Mutational analysis of a minibinder against YqkB

The target is the uncharacterized protein YqkB from Bacillus subtilis.

Target sequence: MNIHVTDAAKQALQQAFDANPGKKAQLRYDAEGCGCAVSGVPTIWLAEELTGQCEQLETNGIPLYIQSSQKVFFDDQMTIDYNEKAKTLALKSPAEMLSPRMSILVK

Starting binder sequence: SRKAEIYEYMRMFEMVFERYKRRNRKVTREMFKFFMEFFDELMGGDEDARAFKEFFLKQVDALSEEDFENMTEEQFREFLRRLREFLERR

Co-folded model of the target and the binder:
């Protein structure tokens, strides 16, 4: 599983890392964001501890993790881009937009 | 009820399987077990959820890796039908 992070998205992520020293970034399928237990949206969690059995994602220089059970919701190849109009991240795959507005949630 | 949530979980699994087939991604025993780990994180502790997990894993363990790699949409629907029947009998 590989994620390319654009230059604009790297800047946004680095600002979040700088504001939250000691926290680790995790890509998650966040069920709480949709208001039902079995539906969710892609989200970046910043937390001091990783959830469950995590592995590090292959990225171009951004330390990012995923819990192994979460991989079924994502593609083998993805891009984290920055939505300039919305001032948020976006998550894409070659075939589709996975999230046009991906939040960073501090836990 | 917890059964209603488990039925919604099965709909999510249908969407994941269809996506795997659409993307020509390899269907594996590990994929099914990862999806059950996700279920466990959301719904653990309840009697119906625990019984569902046990039955699910028994069905998964009865299949070979070749069975997963060659699984058709029809065979996947049959897998889900057996899970639904299990839940309806409880």
């Amino acid at each position: 599983m590989n994620i390319h992070v654009t230059d604009a998205a790297k800047q946004a992520l680095q600002q979040a890392f700088d504001a939250n020293p000691g926290k680790k970034a995790q890509l998650r399928y966040d069920a709480e964001g949709c208001g039902c237990a079995v539906s969710g949206v892609p989200t970046i969690w910043l937390a001091e501890e990783l959830t469950g059995q995590c592995e590090q994602l292959e990225t171009n220089g951004i330390p990012l993790y995923i819990q192994s059970s979460q991989k079924v919701f994502f593609d083998d190849q993805m891009t984290i881009d920055y939505n300039e109009k919305a001032k948020t991240l976006a998550l894409k795959s070659p075939a589709e937009m996975l999230s046009p507005r991906m939040s960073i949630l501090v836990k | 009820s917890r059964k209603a949530e488990i039925y919604e979980y099965m709909r999510m699994f249908e969407m994941v399987f269809e996506r795997y087939k659409r993307r020509n991604r390899k269907v594996t025993r590990e994929m099914f077990k990862f999806f059950m780990e996700f279920f466990d994180e959301l719904m653990g502790g309840d009697e119906d959820a625990r019984a569902f997990k046990e039955f699910f894993l028994k069905q998964v363990d009865a299949l070979s890796e070749e069975d997963f790699e060659n699984m058709t949409e029809e065979q996947f629907r049959e897998f889900l039908r057996r899970l639904r029947e299990f839940l309806e009998r409880r």

All structures and outcomes here come from computational prediction, not from experiment.

(1) Should R25->Y + F38->L be made, predicted recognition of the target will remain just as poor. The mutations lie in a binder loop and in helix 2, respectively. Neither the starting design nor this variant can be placed reliably on the target, so their contacts cannot be compared. The starting design remains the parent sequence.

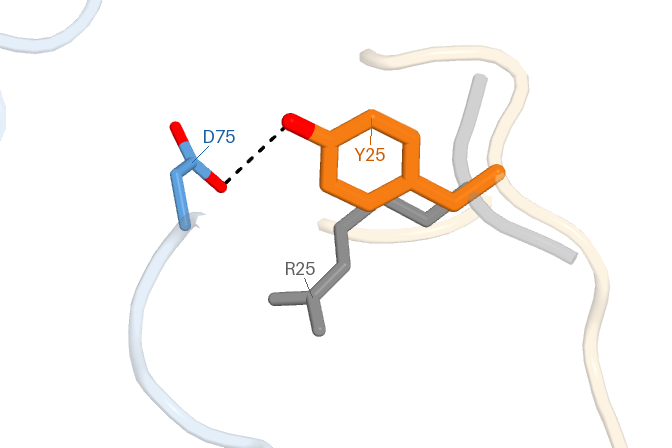
R25->Y near target D75, with the old binder overlaid on the new pose; in close-ups the old side chain is gray, the new one orange and target residues blue. These views use one predicted model apiece and draw its polar contacts as dashes; the discussion ignores those that don't recur across predictions.

(2) Within the binder, the R25->Q + M43->L change does not alter its poor predicted affinity for the target. Glutamine in the loop and leucine in helix 2 still leave the binding mode undefined, and neither is kept.

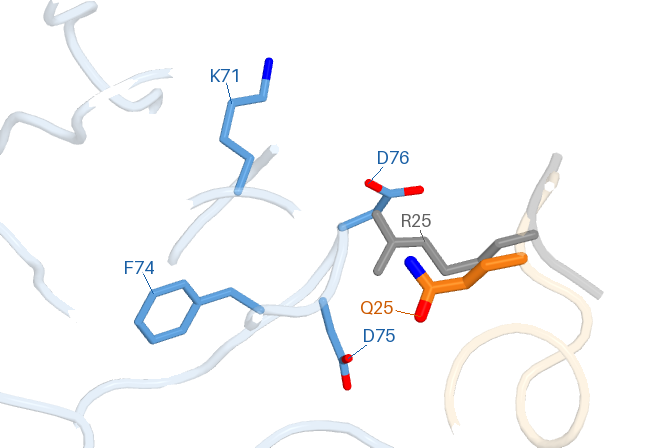
R25->Q with target K71, F74, D75 and D76.

(3) A4->G in the binder: likely a better binder than the parent sequence. A credible binding mode now emerges, although G4, early in helix 1, makes no consistent contact with the target. Glycine removes a methyl group and allows more backbone freedom, but the contacts do not explain the gain. This variant becomes the parent sequence.

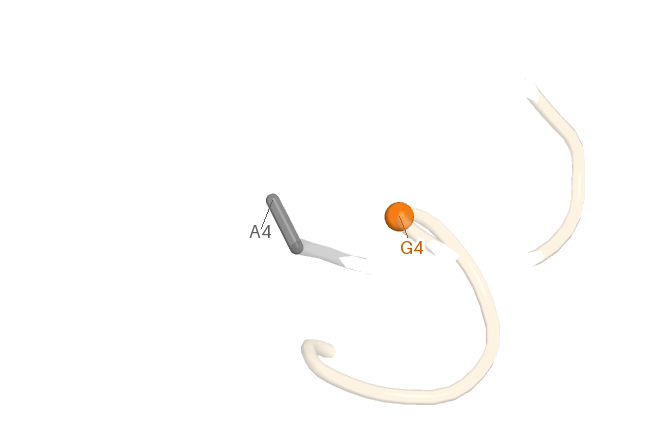
A4->G, with no target residue near enough to draw.

(4) Should E37->Q be made, recognition of the target is expected to continue essentially unaltered. In helix 2, E37 only grazes target S69, whereas the neutral amide rests against it. Binder E5 and E8 also gain contacts with target C36 and V38, respectively. The added packing brings no clear benefit, and the mutation is set aside.

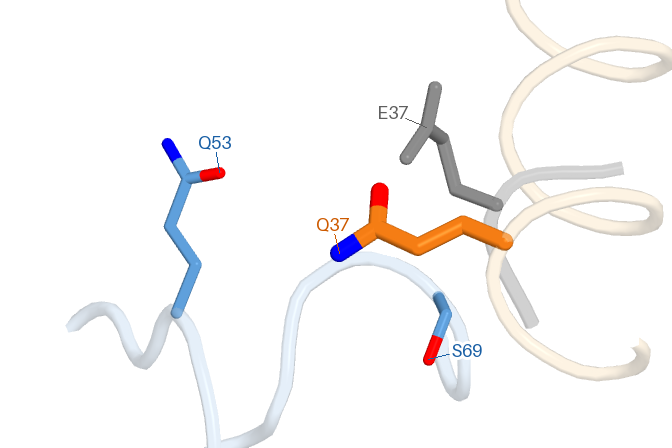
E37->Q with target Q53 and S69.

(5) Within the binder, the R11->E + F34->M change slightly increases its predicted affinity for the target. Position 11 in helix 1 brushes target V38 with either charge. In helix 2, F34 lies against target S68, while M34 meets target V72, as binder Y20 now also does. A flexible nonpolar chain plausibly suits this valine, although the effects of the two mutations cannot be separated. Both are carried forward.

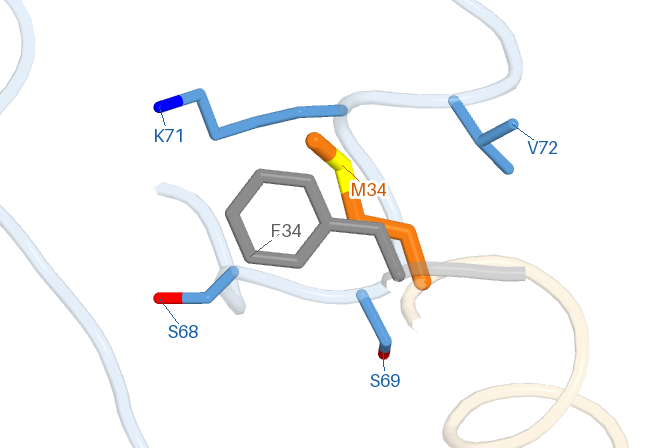
F34->M with target S68, S69, K71 and V72.

(6) M12->F in the binder: likely a far poorer binder than the parent sequence. M12 in helix 1 nestles against target Y29, A37 and F73, and with phenylalanine there the complex is no longer reliably predicted. Both side chains are hydrophobic, which suggests that the rigid, bulkier ring does not fit the available space. M12 is retained.

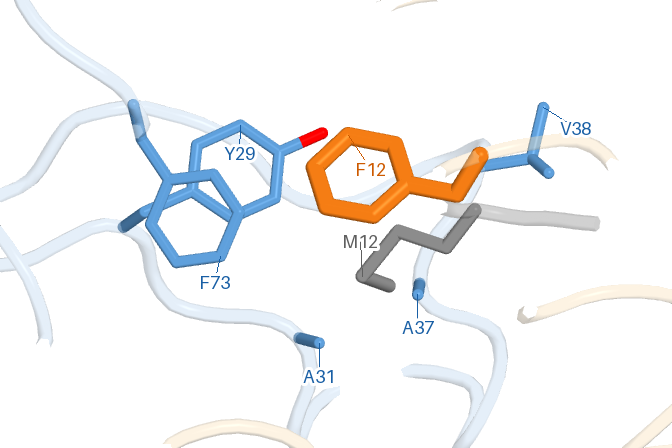
M12->F with target Y29, A31, A37, V38 and F73.

(7) Should R23->I + R82->K be made, recognition of the target is predicted to improve. R23 in helix 1 forms salt bridges with target D75 and E96, whereas I23 packs against target A95. Position 82 in helix 5 has no lasting contact before or after. Binder R19 loses its hydrogen bond to the backbone of target F73, and binder Y20 its packing against target V72. With binder R19, R22 and R25 nearby, another positive charge may be unnecessary, but the gain belongs to the pair of mutations. Both enter the parent sequence.

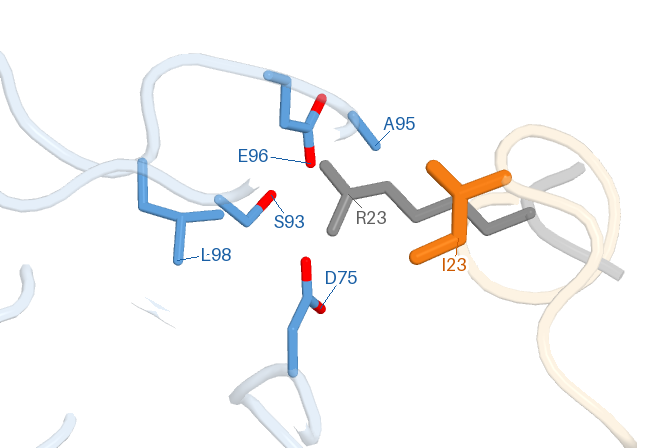
R23->I with target D75, S93, A95, E96 and L98.

(8) Within the binder, the I23->S change greatly decreases its modelled affinity for the target. Serine gives up the contact with target A95 and finds no replacement. Binder Y20 loses a hydrogen bond to the backbone of target V72, binder R25 its salt bridge to target D75, and binder M15 its contact with target V38. New packing of binder E5, E8 and Y9 around target A37 and V38 does not compensate. Serine may be too short to hold this end of helix 1 against the target, and I23 stays.

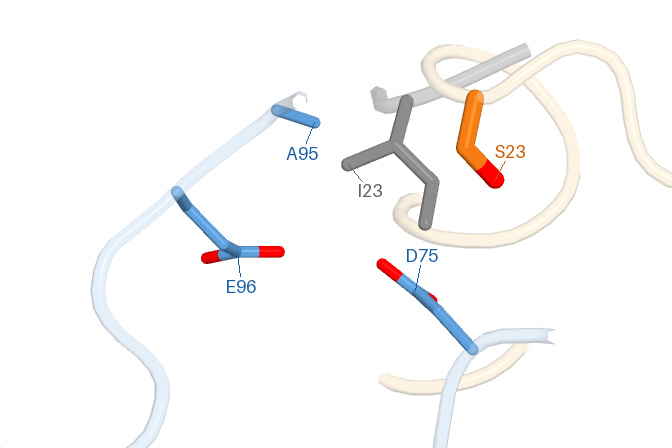
I23->S with target D75, A95 and E96.

(9) F13->L in the binder: likely a much weaker binder than the parent sequence. Neither residue at this helix 1 position steadily touches the target. Nevertheless, binder M15 and F35 lose their packing against target V38 and F73, respectively, while binder E8 engages target C36 and A37. The F13 ring may support the binder's helices from within and so position the interface indirectly. The variant is discarded.

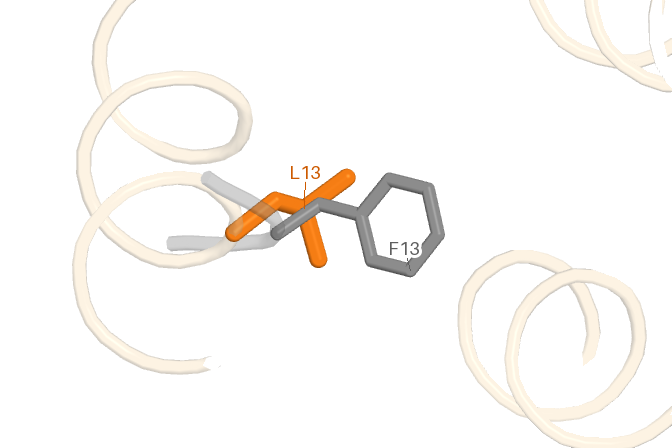
F13->L, with no target residue in drawing range.

(10) Should F76->A + L83->V be made, computed recognition of the target will stay about the same. Both mutations shrink hydrophobic side chains in helix 5, and neither position engages the target before or after. Binder E41 gains packing against target Q67 without evident benefit. The parent sequence is unchanged.

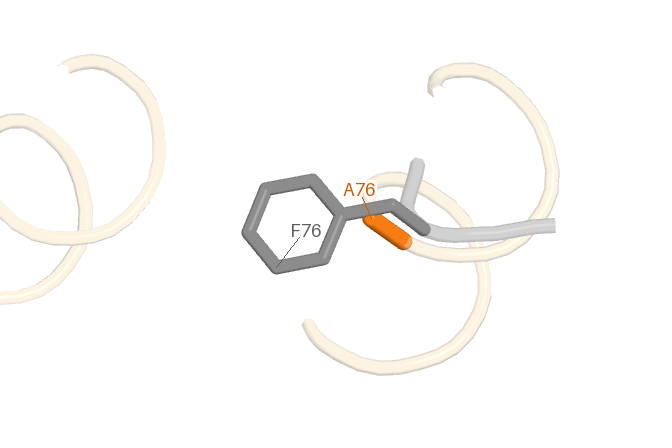
F76->A, with no target residue close enough to show.

(11) Within the binder, the E11->V + R19->L change sharply decreases its expected affinity for the target. In helix 1 of the parent sequence, E11 lies against target V38 and R19 forms salt bridges with target D75 and E96. The variant has no dependable binding mode. Leucine's side chain can neither pair with these acids nor donate hydrogen bonds, a plausible cause, although V11 may contribute. Neither mutation is kept.

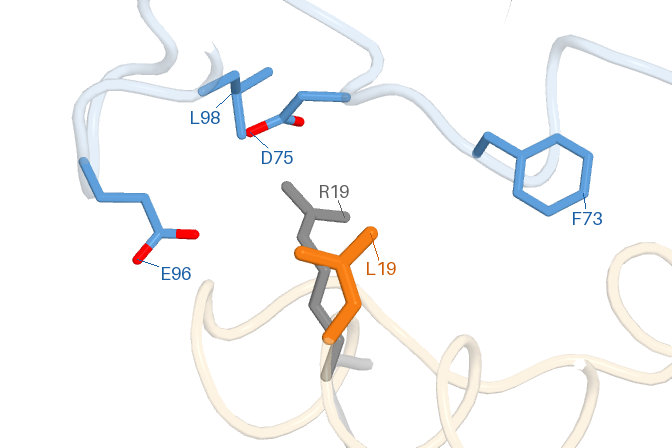
R19->L with target F73, D75, E96 and L98.

(12) N24->K + F52->L in the binder: likely on par with the parent sequence. Loop position 24 and helix 3 position 52 lack persistent target contacts in both designs, so the added positive charge finds no partner on the target. The only new contact joins binder E8 to target V38, and the variant is not adopted.

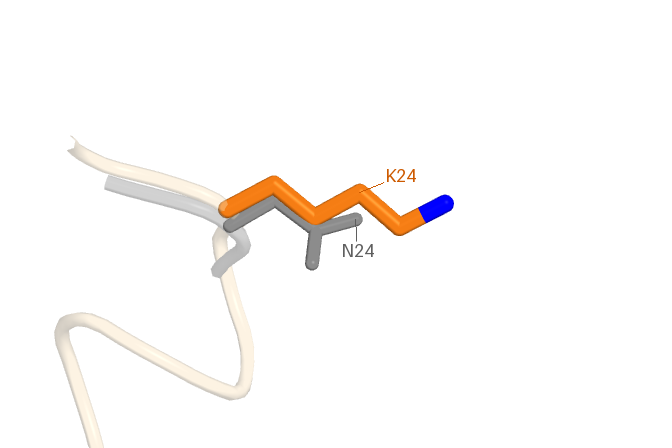
N24->K, with no target residue near enough to draw.

(13) Should R25->E + M34->I be made, predicted recognition of the target will deteriorate severely. Binder R25 donates a hydrogen bond to the backbone of target F74 and pairs with target D75 and D76, while binder M34 rests against target K71 and V72. The variant cannot be positioned with confidence. Glutamate probably repels the aspartates, and beta-branched isoleucine may fit less well than methionine, but neither effect is isolated. R25 and M34 remain.

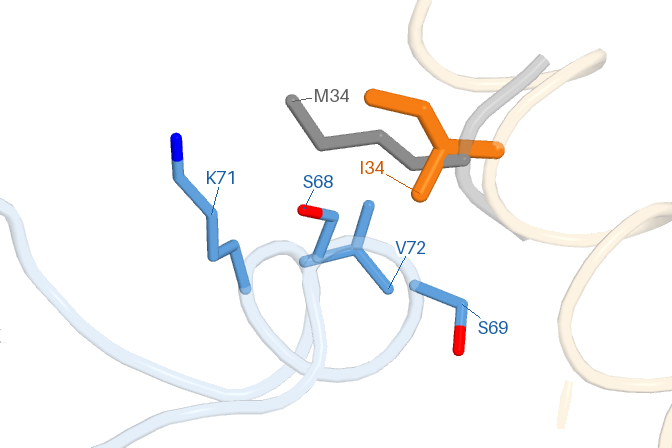
M34->I with target S68, S69, K71 and V72.

(14) Within the binder, the I23->N change does not appreciably alter its predicted affinity for the target. Asparagine trades packing against target A95 for a hydrogen bond to target E96. Binder R19 exchanges its salt bridges for hydrogen bonds to the backbone of target V72 and F73. Binder E8 bonds to the backbone of target A37, and binder M15 leaves target V38. Set beside serine, this suggests that a polar residue is acceptable at position 23 if it reaches the target. I23 is retained.

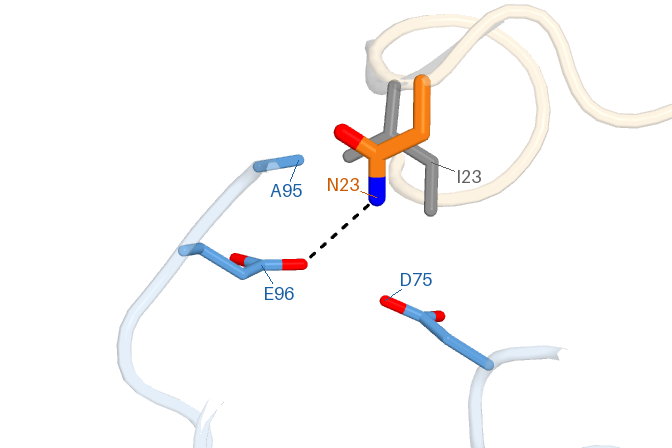
I23->N with target D75, A95 and E96.

(15) E37->Q + L42->K in the binder: likely a slightly better binder than the parent sequence. In helix 2, Q37 again settles against target S69. L42 has no stable target contact, whereas K42 approaches the like charge of target R28, which does not explain a gain. E37->Q alone is neutral in variant 4, hinting at a role for K42 or the combination, but that parent sequence differs. Both mutations are carried forward.

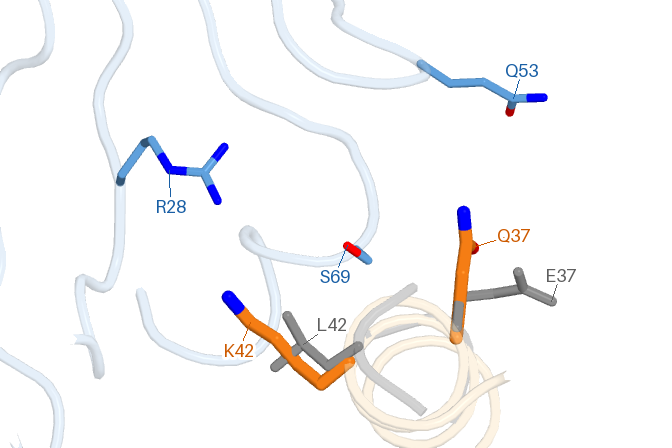
E37->Q + L42->K with target R28, Q53 and S69.

(16) Should E8->G + K53->I be made, recognition of the target is expected to continue much as before. E8 in helix 1 packs against target C36, whereas glycine only skims target G35 and C36. Position 53 in helix 3 has no regular target partner in either design. Binder M34 gains contact with target S69, and binder K42 forms a salt bridge with target E32, perhaps offsetting the lost packing. The parent sequence stands.

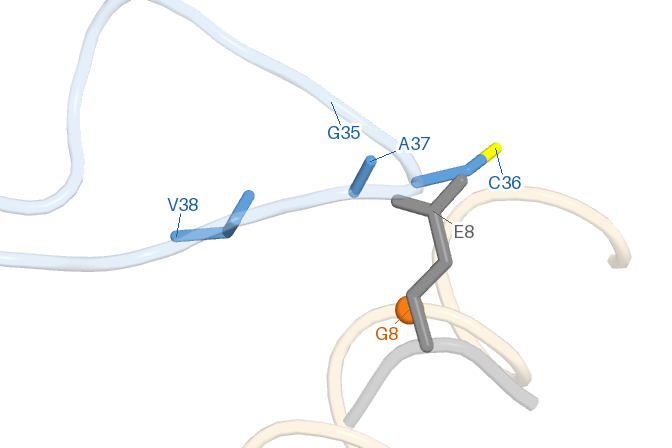
E8->G with target G35, C36, A37 and V38.

(17) Within the binder, the M12->L + R22->Y change leaves its modelled affinity for the target about the same. L12 preserves methionine's packing against target V38 and F73, consistent with a site that accepts aliphatic chains of similar size. Further along helix 1, Y22 loses the arginine's salt bridge to target E96 and gains no steady contact. Binder Y20 gains packing against target V72 as binder M34 loses it, and binder I23 leaves target A95. The variant is not kept.

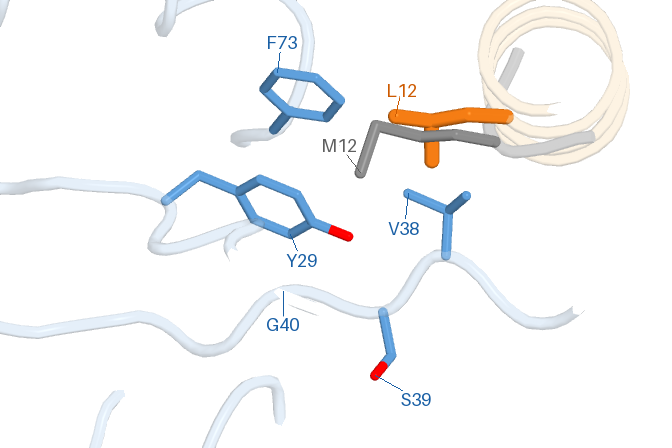
M12->L with target Y29, V38, S39, G40 and F73.

The best design is variant 15, which carries A4->G + R11->E + R23->I + F34->M + E37->Q + L42->K + R82->K. It is predicted to bind far better than the starting design, and its interface is modelled with moderate confidence.

Final binder sequence: SRKGEIYEYMEMFEMVFERYKRINRKVTREMFKMFMQFFDEKMGGDEDARAFKEFFLKQVDALSEEDFENMTEEQFREFLRKLREFLERR

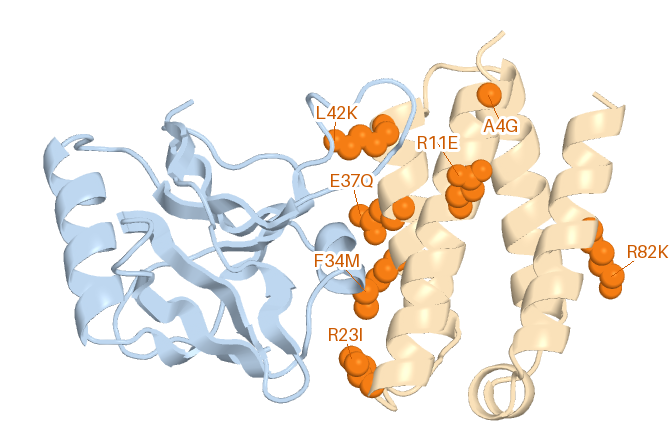
The final complex, with the target pale blue, the binder pale orange and side chains that differ from the start as orange spheres.

The predictions favor a hydrophobic center in which binder M12, V16, M34, F35 and F38 cover target V38, V72 and F73, with binder Y20 hydrogen bonding to the backbone of target V72. Position 12 suits methionine or leucine. Beside this patch, they favor arginines at binder positions 19 and 25, facing acidic target D75, D76 and E96, whereas the salt bridge from binder R22 appears dispensable. Binder position 23 does best with an uncharged residue that reaches the target, either isoleucine or asparagine. At the polar edge, binder Q37 and E41 meet target S69, and E41 also hydrogen bonds to target Q67.

Binder G4 and F13 are favored despite lacking steady target contacts. The mutations to avoid are M12->F, F13->L and I23->S and, on the less direct evidence of paired mutations, a nonpolar residue at binder position 19 or an acid at position 25.